A minibinder against a Ralstonia pseudosolanacearum tail fiber assembly protein

The starting design was a 68-residue minibinder that laid its third helix and first strand against loops of a tail fiber assembly protein from Ralstonia pseudosolanacearum. No measurements underlie the structures or binding outcomes described here; all are computed predictions.

Target sequence: MMTVEHLAYVLAQAYPTLARGRDYWVSHPVDSTTLEQIGPPWIPVWLPADPPKPTDDDIARLCSLHCEAATRHVLGTEMRAKRDALLAEADRLVLKAEDAEDPDQLTAARRYRKALRDLPQQAGFPDAVEWPAMPASLTV

Starting binder sequence: NIEKEAKKALKKLSKKEKDLYKDDPEKFVEIVIKAFAEVFDNIDSVDMGKDIIEVYADGESIPIPLKQ

A model of the two together, with the target as the first chain:
Amino acid sequence: MMTVEHLAYVLAQAYPTLARGRDYWVSHPVDSTTLEQIGPPWIPVWLPADPPKPTDDDIARLCSLHCEAATRHVLGTEMRAKRDALLAEADRLVLKAEDAEDPDQLTAARRYRKALRDLPQQAGFPDAVEWPAMPASLTV
Amino acid sequence: NIEKEAKKALKKLSKKEKDLYKDDPEKFVEIVIKAFAEVFDNIDSVDMGKDIIEVYADGESIPIPLKQ
């Protein structure tokens, strides 16, 4: 399902002189409890008269033109957010290994953290990310 | 504080406008965004739940319940 970030990206490509949050806004419906998207995005406000607000057919055409780039952009952002959460935990594991004065544990924790830092440089990023495994010695 | 100012802007809506979230949520979102645009320059989106909105500003999510 297309997200507001897909639609915002597509509009930014199609209308480079307009700005999200100034000239137009995008929205999607969310679940009231989880706040997760439950339906497709739309354009509730479009202030310019020229160019006019894109029609649904215009949006479908623009999404088709920019679909791969928009998908990769959004996926890359999501993968970086997931990596950053794991990096925060990895930093804690390195500190724990230092306090334990255990060189094997420290080496494992640092290797895991480095793999996470380098994750966006993988050839398959963001489409086929190889997530490093947390070392089993650090979970106990 | 964006949450405080957003709630203040929502209070300025008429009763008819406030009640739209029940009957015409897309129109409600339009009215809310236009009201926020008069007082903020950093709103990225306003996303609509059944009785809540989620305001995105400067990369942060601010949930605002609509039911009192």

The binder's helix, from Glu26 to Ala37, covered a hydrophobic patch formed by target Trp25, Trp42, Pro44 and Val45. Its first strand and flanking loops hydrogen-bonded to target Arg20, Trp25, Ser27, His28, Val30 and Ser32, largely through backbone atoms. Its later strands rested on target Leu35. Each round changed the best design so far, called the parent.

In round 1, the binder bearing V29D, I43V and E54F was predicted to fall far short of the parent. No reliable pose emerged. Binder Val29 had sat against target Trp42 and Pro44, where burying a carboxylate would plausibly be costly, though the other changes may have contributed.

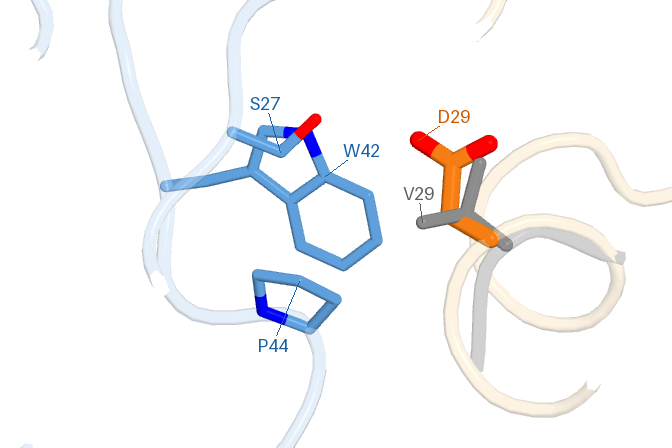
V29D beside target Trp42 and Pro44, with the old side chain gray, the new one orange and target residues blue. In every panel, a dashed line is a polar contact in that particular model; the description keeps to bonds found in a majority of the models.

In round 2, E30D and K50Q made the predicted interaction far weaker. The binder could not be placed with confidence. Its Glu30 had leaned on target Val45, and aspartate is shorter and less suited to a helix. That seems the likelier cause, since binder Lys50 had bonded to target Ser32 through its backbone.

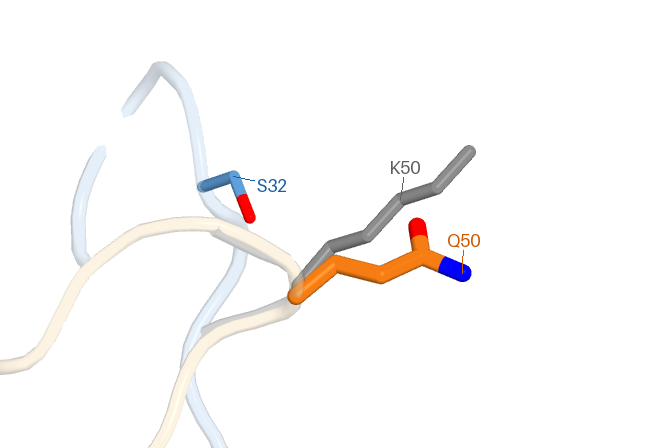
K50Q beside target Ser32.

Round 3's I33T, V46A and D47Q seemed to hurt modelled binding badly. The pose became uncertain. Binder Ile33 had bridged target Trp25, Pro44 and Val45, a job probably ill suited to a small polar threonine, while the other changes altered the strand along target Ser27 and His28.

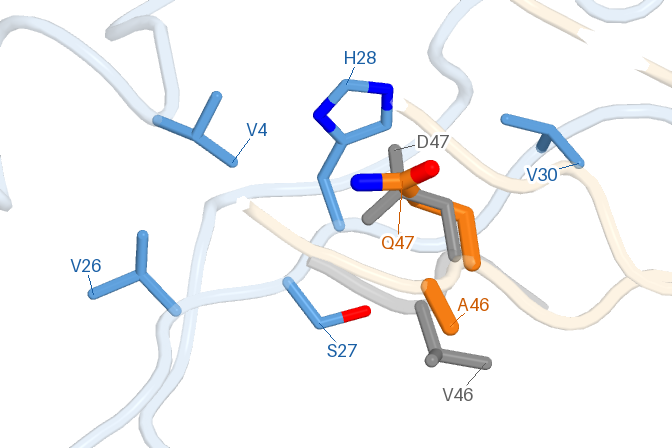
D47Q and V46A near target Ser27 and His28.

In round 4, the variant with E26K, A37R and D47N was predicted to bind better, and it became the parent. Binder Lys26 still lay on target Trp42, binder Arg37 on target Trp25, and binder Asn47 kept the hydrogen bond to the backbone of target His28. Positive side chains can pair well with tryptophan rings, which may explain the gain, but no change was tested alone.

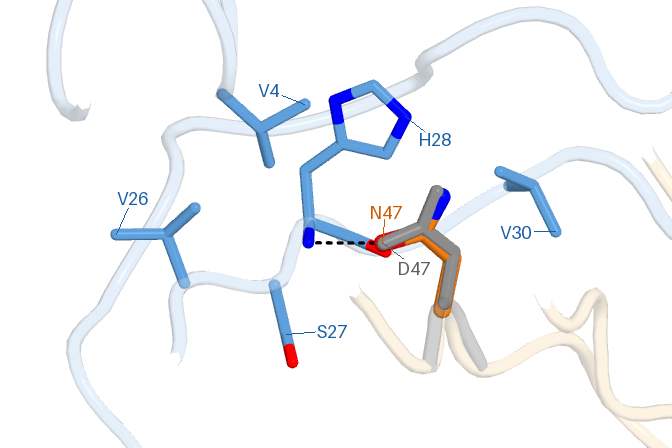
D47N near target Ser27, His28 and Val30.

Round 5 brought V29L, I33V and K34Y: a predicted impairment. Binder Leu29 kept target Trp42 but lost target Pro44, whereas binder Val33 retained its partners and binder Tyr34 added target Leu47. The helix may have fitted less snugly despite its wider reach.

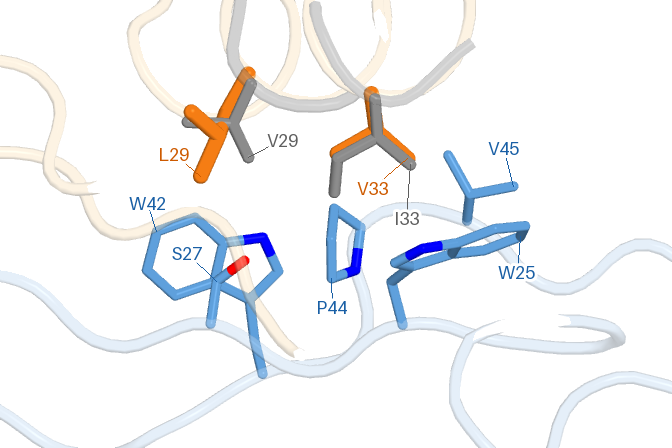
I33V and V29L against target Trp25, Trp42, Pro44 and Val45.

In round 6, the binder bearing D44N and D51N was predicted to perform about like the parent, which was kept. Binder position 44 lost its backbone hydrogen bond to target Arg20, and binder position 51 still only grazed target Ser32. Neither negative charge appeared important in this parent.

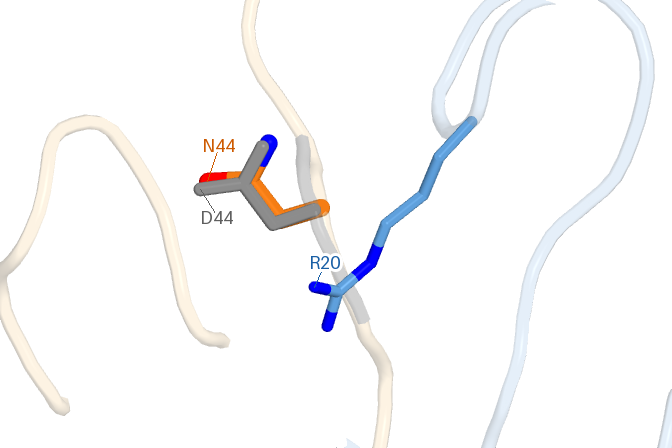
D44N beside target Arg20.

In round 7, E30G, V46T and E54L made the computed interaction much weaker. Binder Gly30 gave up the packing on target Val45 and may have loosened the helix. Binder Thr46 kept the backbone bond to target Ser27, and binder Leu54 added target Val30, but binder Pro63 slipped off target Leu35.

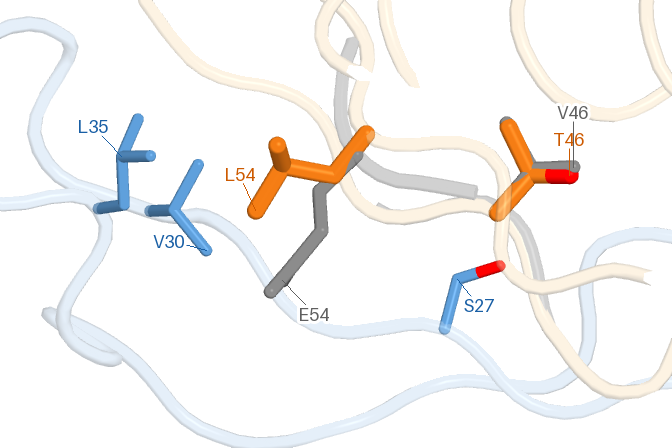
E54L and V46T near target Ser27, Val30 and Leu35.

Round 8's D44E, N47F and E54W appeared to do considerable harm to predicted binding. Binder Phe47 lay against target Val4, Ser27 and His28, but its ring could not replace asparagine's hydrogen bond. Backbone bonds from binder Met48 to target His28 and from binder position 44 to target Arg20 also disappeared.

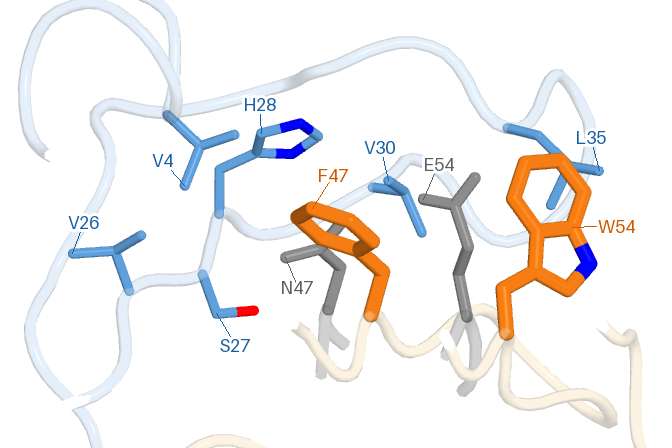
N47F and E54W near target Val4, His28 and Leu35.

In round 9, the variant with K26M, N47H and S61F was expected to bind far worse than the parent. Binder His47 likewise traded the bond to the target His28 backbone for broader packing. Binder Met26 stayed on target Trp42 but offered no positive charge, and binder Phe61 hardly reached target Leu35.

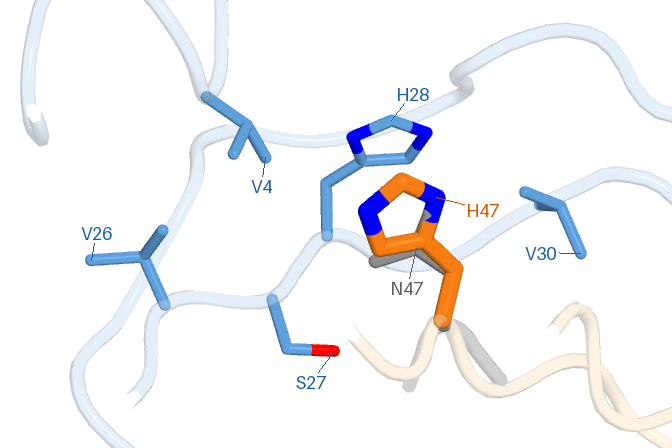
N47H near target Val4, Ser27 and His28.

Round 10 brought K26R, E30L and E54G: a large predicted impairment. No dependable pose remained to explain it. Binder Glu30 and Glu54 had rested on target Val45 and Leu35 respectively, and a flexible glycine may have destabilized the second strand.

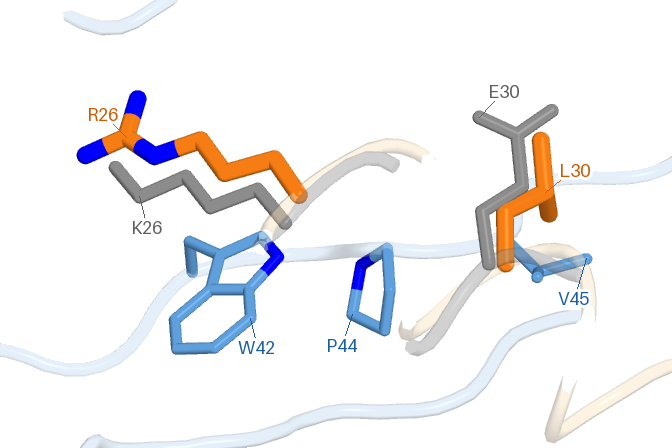
K26R and E30L laid onto the parent's pose, near target Trp42, Pro44 and Val45.

In round 11, the binder bearing S45E and E60Q outperformed the parent in the predictions, and both changes were carried forward. Binder Ser45 had only brushed target Arg20, whereas glutamate formed a salt bridge with it. This apparently outweighed the nearby negative charge of target Glu5 and the loss of binder Asp44's backbone bond to target Arg20. Binder position 60 made no lasting contact before or after.

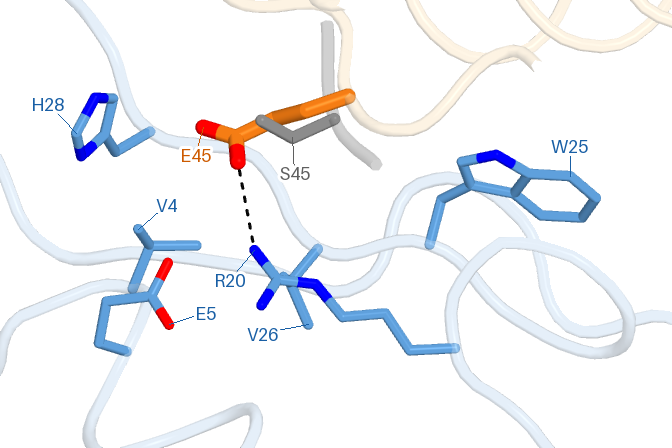
S45E near target Glu5 and Arg20.

Round 12's V29A and E45P seemed to damage predicted binding severely. The binder found no convincing placement. Proline removed the charge that had paired with target Arg20 and tends to disrupt strands, while alanine offered less surface to target Trp42 and Pro44.

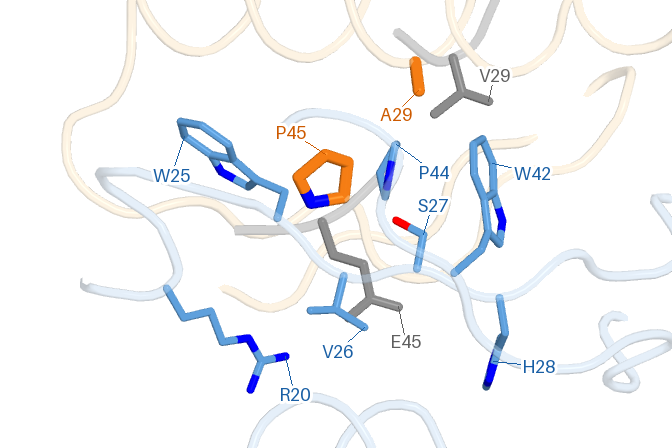
E45P and V29A near target Arg20, Trp42 and Pro44.

In round 13, the variant with I43L, M48I and P63V was computed to bind better, and it became the parent. Binder Leu43 and Ile48 preserved the backbone bonds to target Trp25 and Val30 respectively. Binder Val63 settled on target Leu35, which the proline had only skimmed, as binder Glu54 left it. Binder Asp51 also gained a hydrogen bond to target Ser32. Either new contact could have helped.

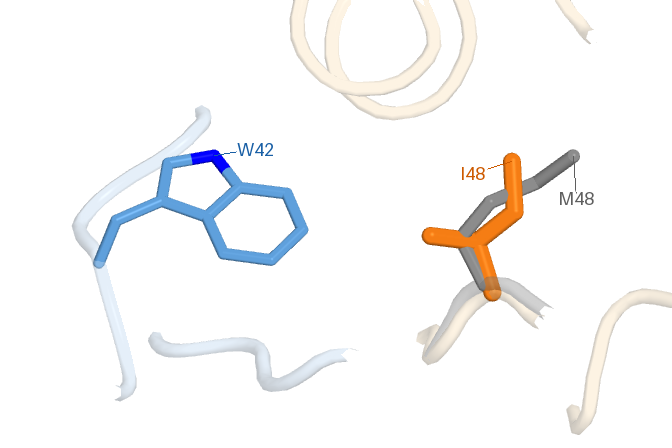
M48I with target Trp42.

Round 14 brought D44E, N47Y and G49T: a predicted setback. Binder Tyr47 kept touching target His28 but lost the hydrogen bonds to it. Binder Thr49 pressed against target Val30 and Ser32, while the bonds to those residues from binder Ile48 and Asp51 vanished. Added bulk seemed a poor substitute for polar pairing.

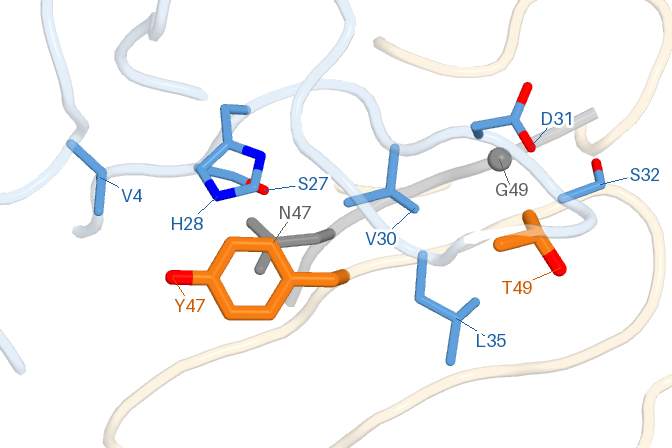
N47Y and G49T near target His28, Val30 and Ser32.

In round 15, the binder bearing I33L, I48M and I52S was predicted to underperform the parent. Binder Leu33 kept the same partners, and binder Met48 and Ser52 added hydrogen bonds to target His28 and Ser32 respectively. However, binder Glu30 left target Val45 and binder Asp51 lost its bond to target Ser32. These mixed contacts did not single out a cause.

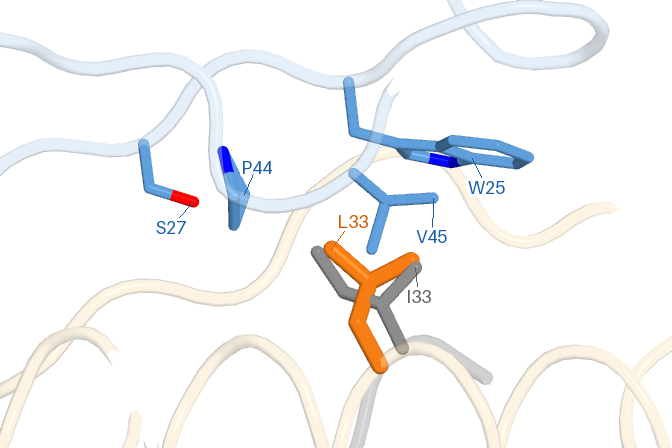
I33L against target Trp25, Pro44 and Val45.

In round 16, K26L and V29F made the modelled interaction weaker. Binder Leu26 largely withdrew from target Trp42, while binder Phe29 kept valine's partners and added target Ser27. Losing the lysine against the tryptophan, or crowding the patch with a ring, could account for the decline.

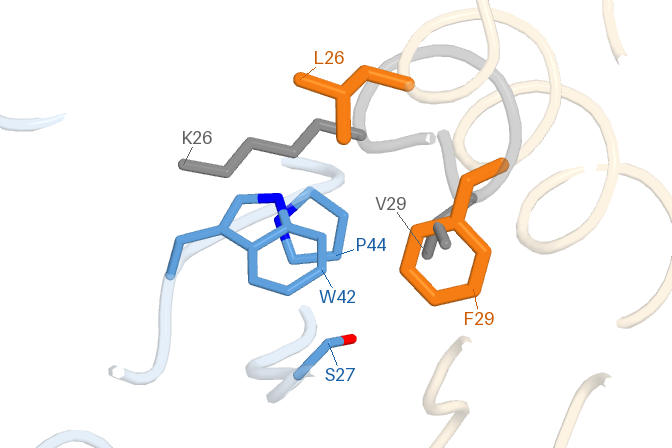
V29F and K26L near target Ser27, Trp42 and Pro44.

Round 17's V29M, L43F and V46S appeared to hurt computed binding greatly. The binder adopted a different pose in which none of these residues held a consistent contact. Their predecessors had engaged target Trp42, Pro44, Trp25 and Ser27, so the helix and strand may have been unseated together.

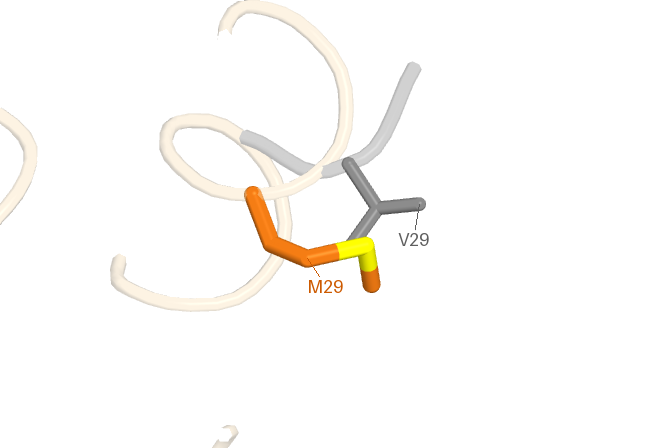
V29M with the parent laid onto the variant's pose, and no target residue near enough to draw.

In round 18, the variant with G49L, K50H and D51R was predicted to bind much worse. Its position on the target was unresolved. Binder Lys50 and Asp51 had hydrogen-bonded to target Ser32, and replacing them along with the adjacent glycine may have reshaped that loop.

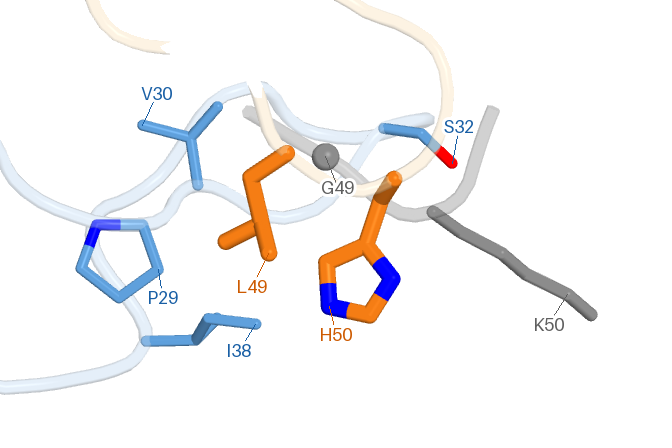
G49L and K50H near target Pro29, Val30 and Ser32.

Round 19 brought E45S and D51L: a predicted impairment. Binder Ser45 lost the salt bridge to target Arg20, and binder Leu51 lost the hydrogen bond to target Ser32. A regained backbone bond between binder Ile48 and target His28 apparently did not compensate.

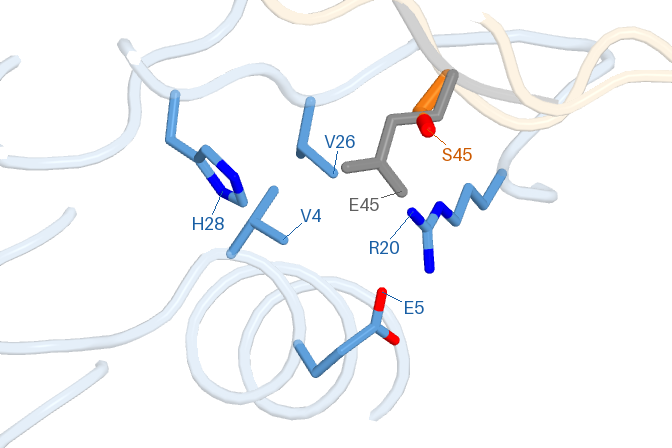
E45S near target Glu5 and Arg20.

The best design overall came from round 13 and carried E26K, A37R, I43L, S45E, D47N, M48I, E60Q and P63V. It was predicted to bind far better than the starting design, with a confidently modelled interface.

Final binder sequence: NIEKEAKKALKKLSKKEKDLYKDDPKKFVEIVIKAFREVFDNLDEVNIGKDIIEVYADGQSIVIPLKQ

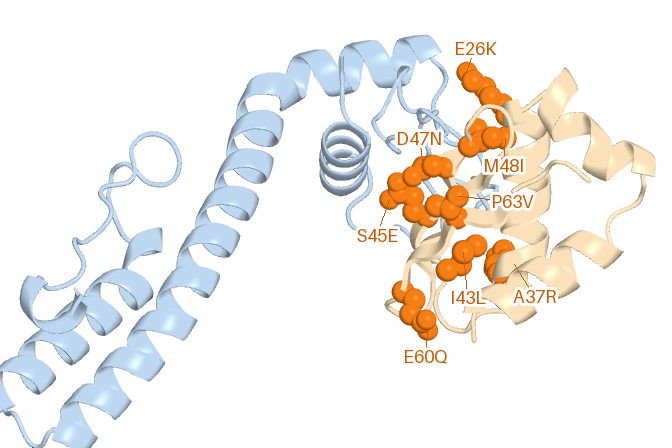
The final complex, with the target pale blue, the binder pale orange and side chains that differ from the start as orange spheres.

Because changes always came in groups, the preferences at single positions are inferences. On the binder's helix, the predictions favored branched hydrophobic Val29 and Ile33 over the patch around target Pro44, with binder Glu30 and Lys34 against target Val45. They also favored long positive side chains at binder positions 26 and 37, beside target Trp42 and Trp25. Along the binder's first strand, they favored Glu45 facing target Arg20, valine at 46, and a compact amide at 47 to bond with target His28. Beyond it, they favored a loop that hydrogen-bonded to target Ser32 and a small hydrophobic residue at binder position 63 for target Leu35.

The predictions disfavored every combination that put an aromatic ring at binder position 47 or replaced binder Val29, Glu30, Ile33, Val46, Gly49 or Glu54, even with a similar residue. They also argued against adding glycine or proline within the helix or strands, and against gaining packing at the expense of the hydrogen bonds along the target's loop.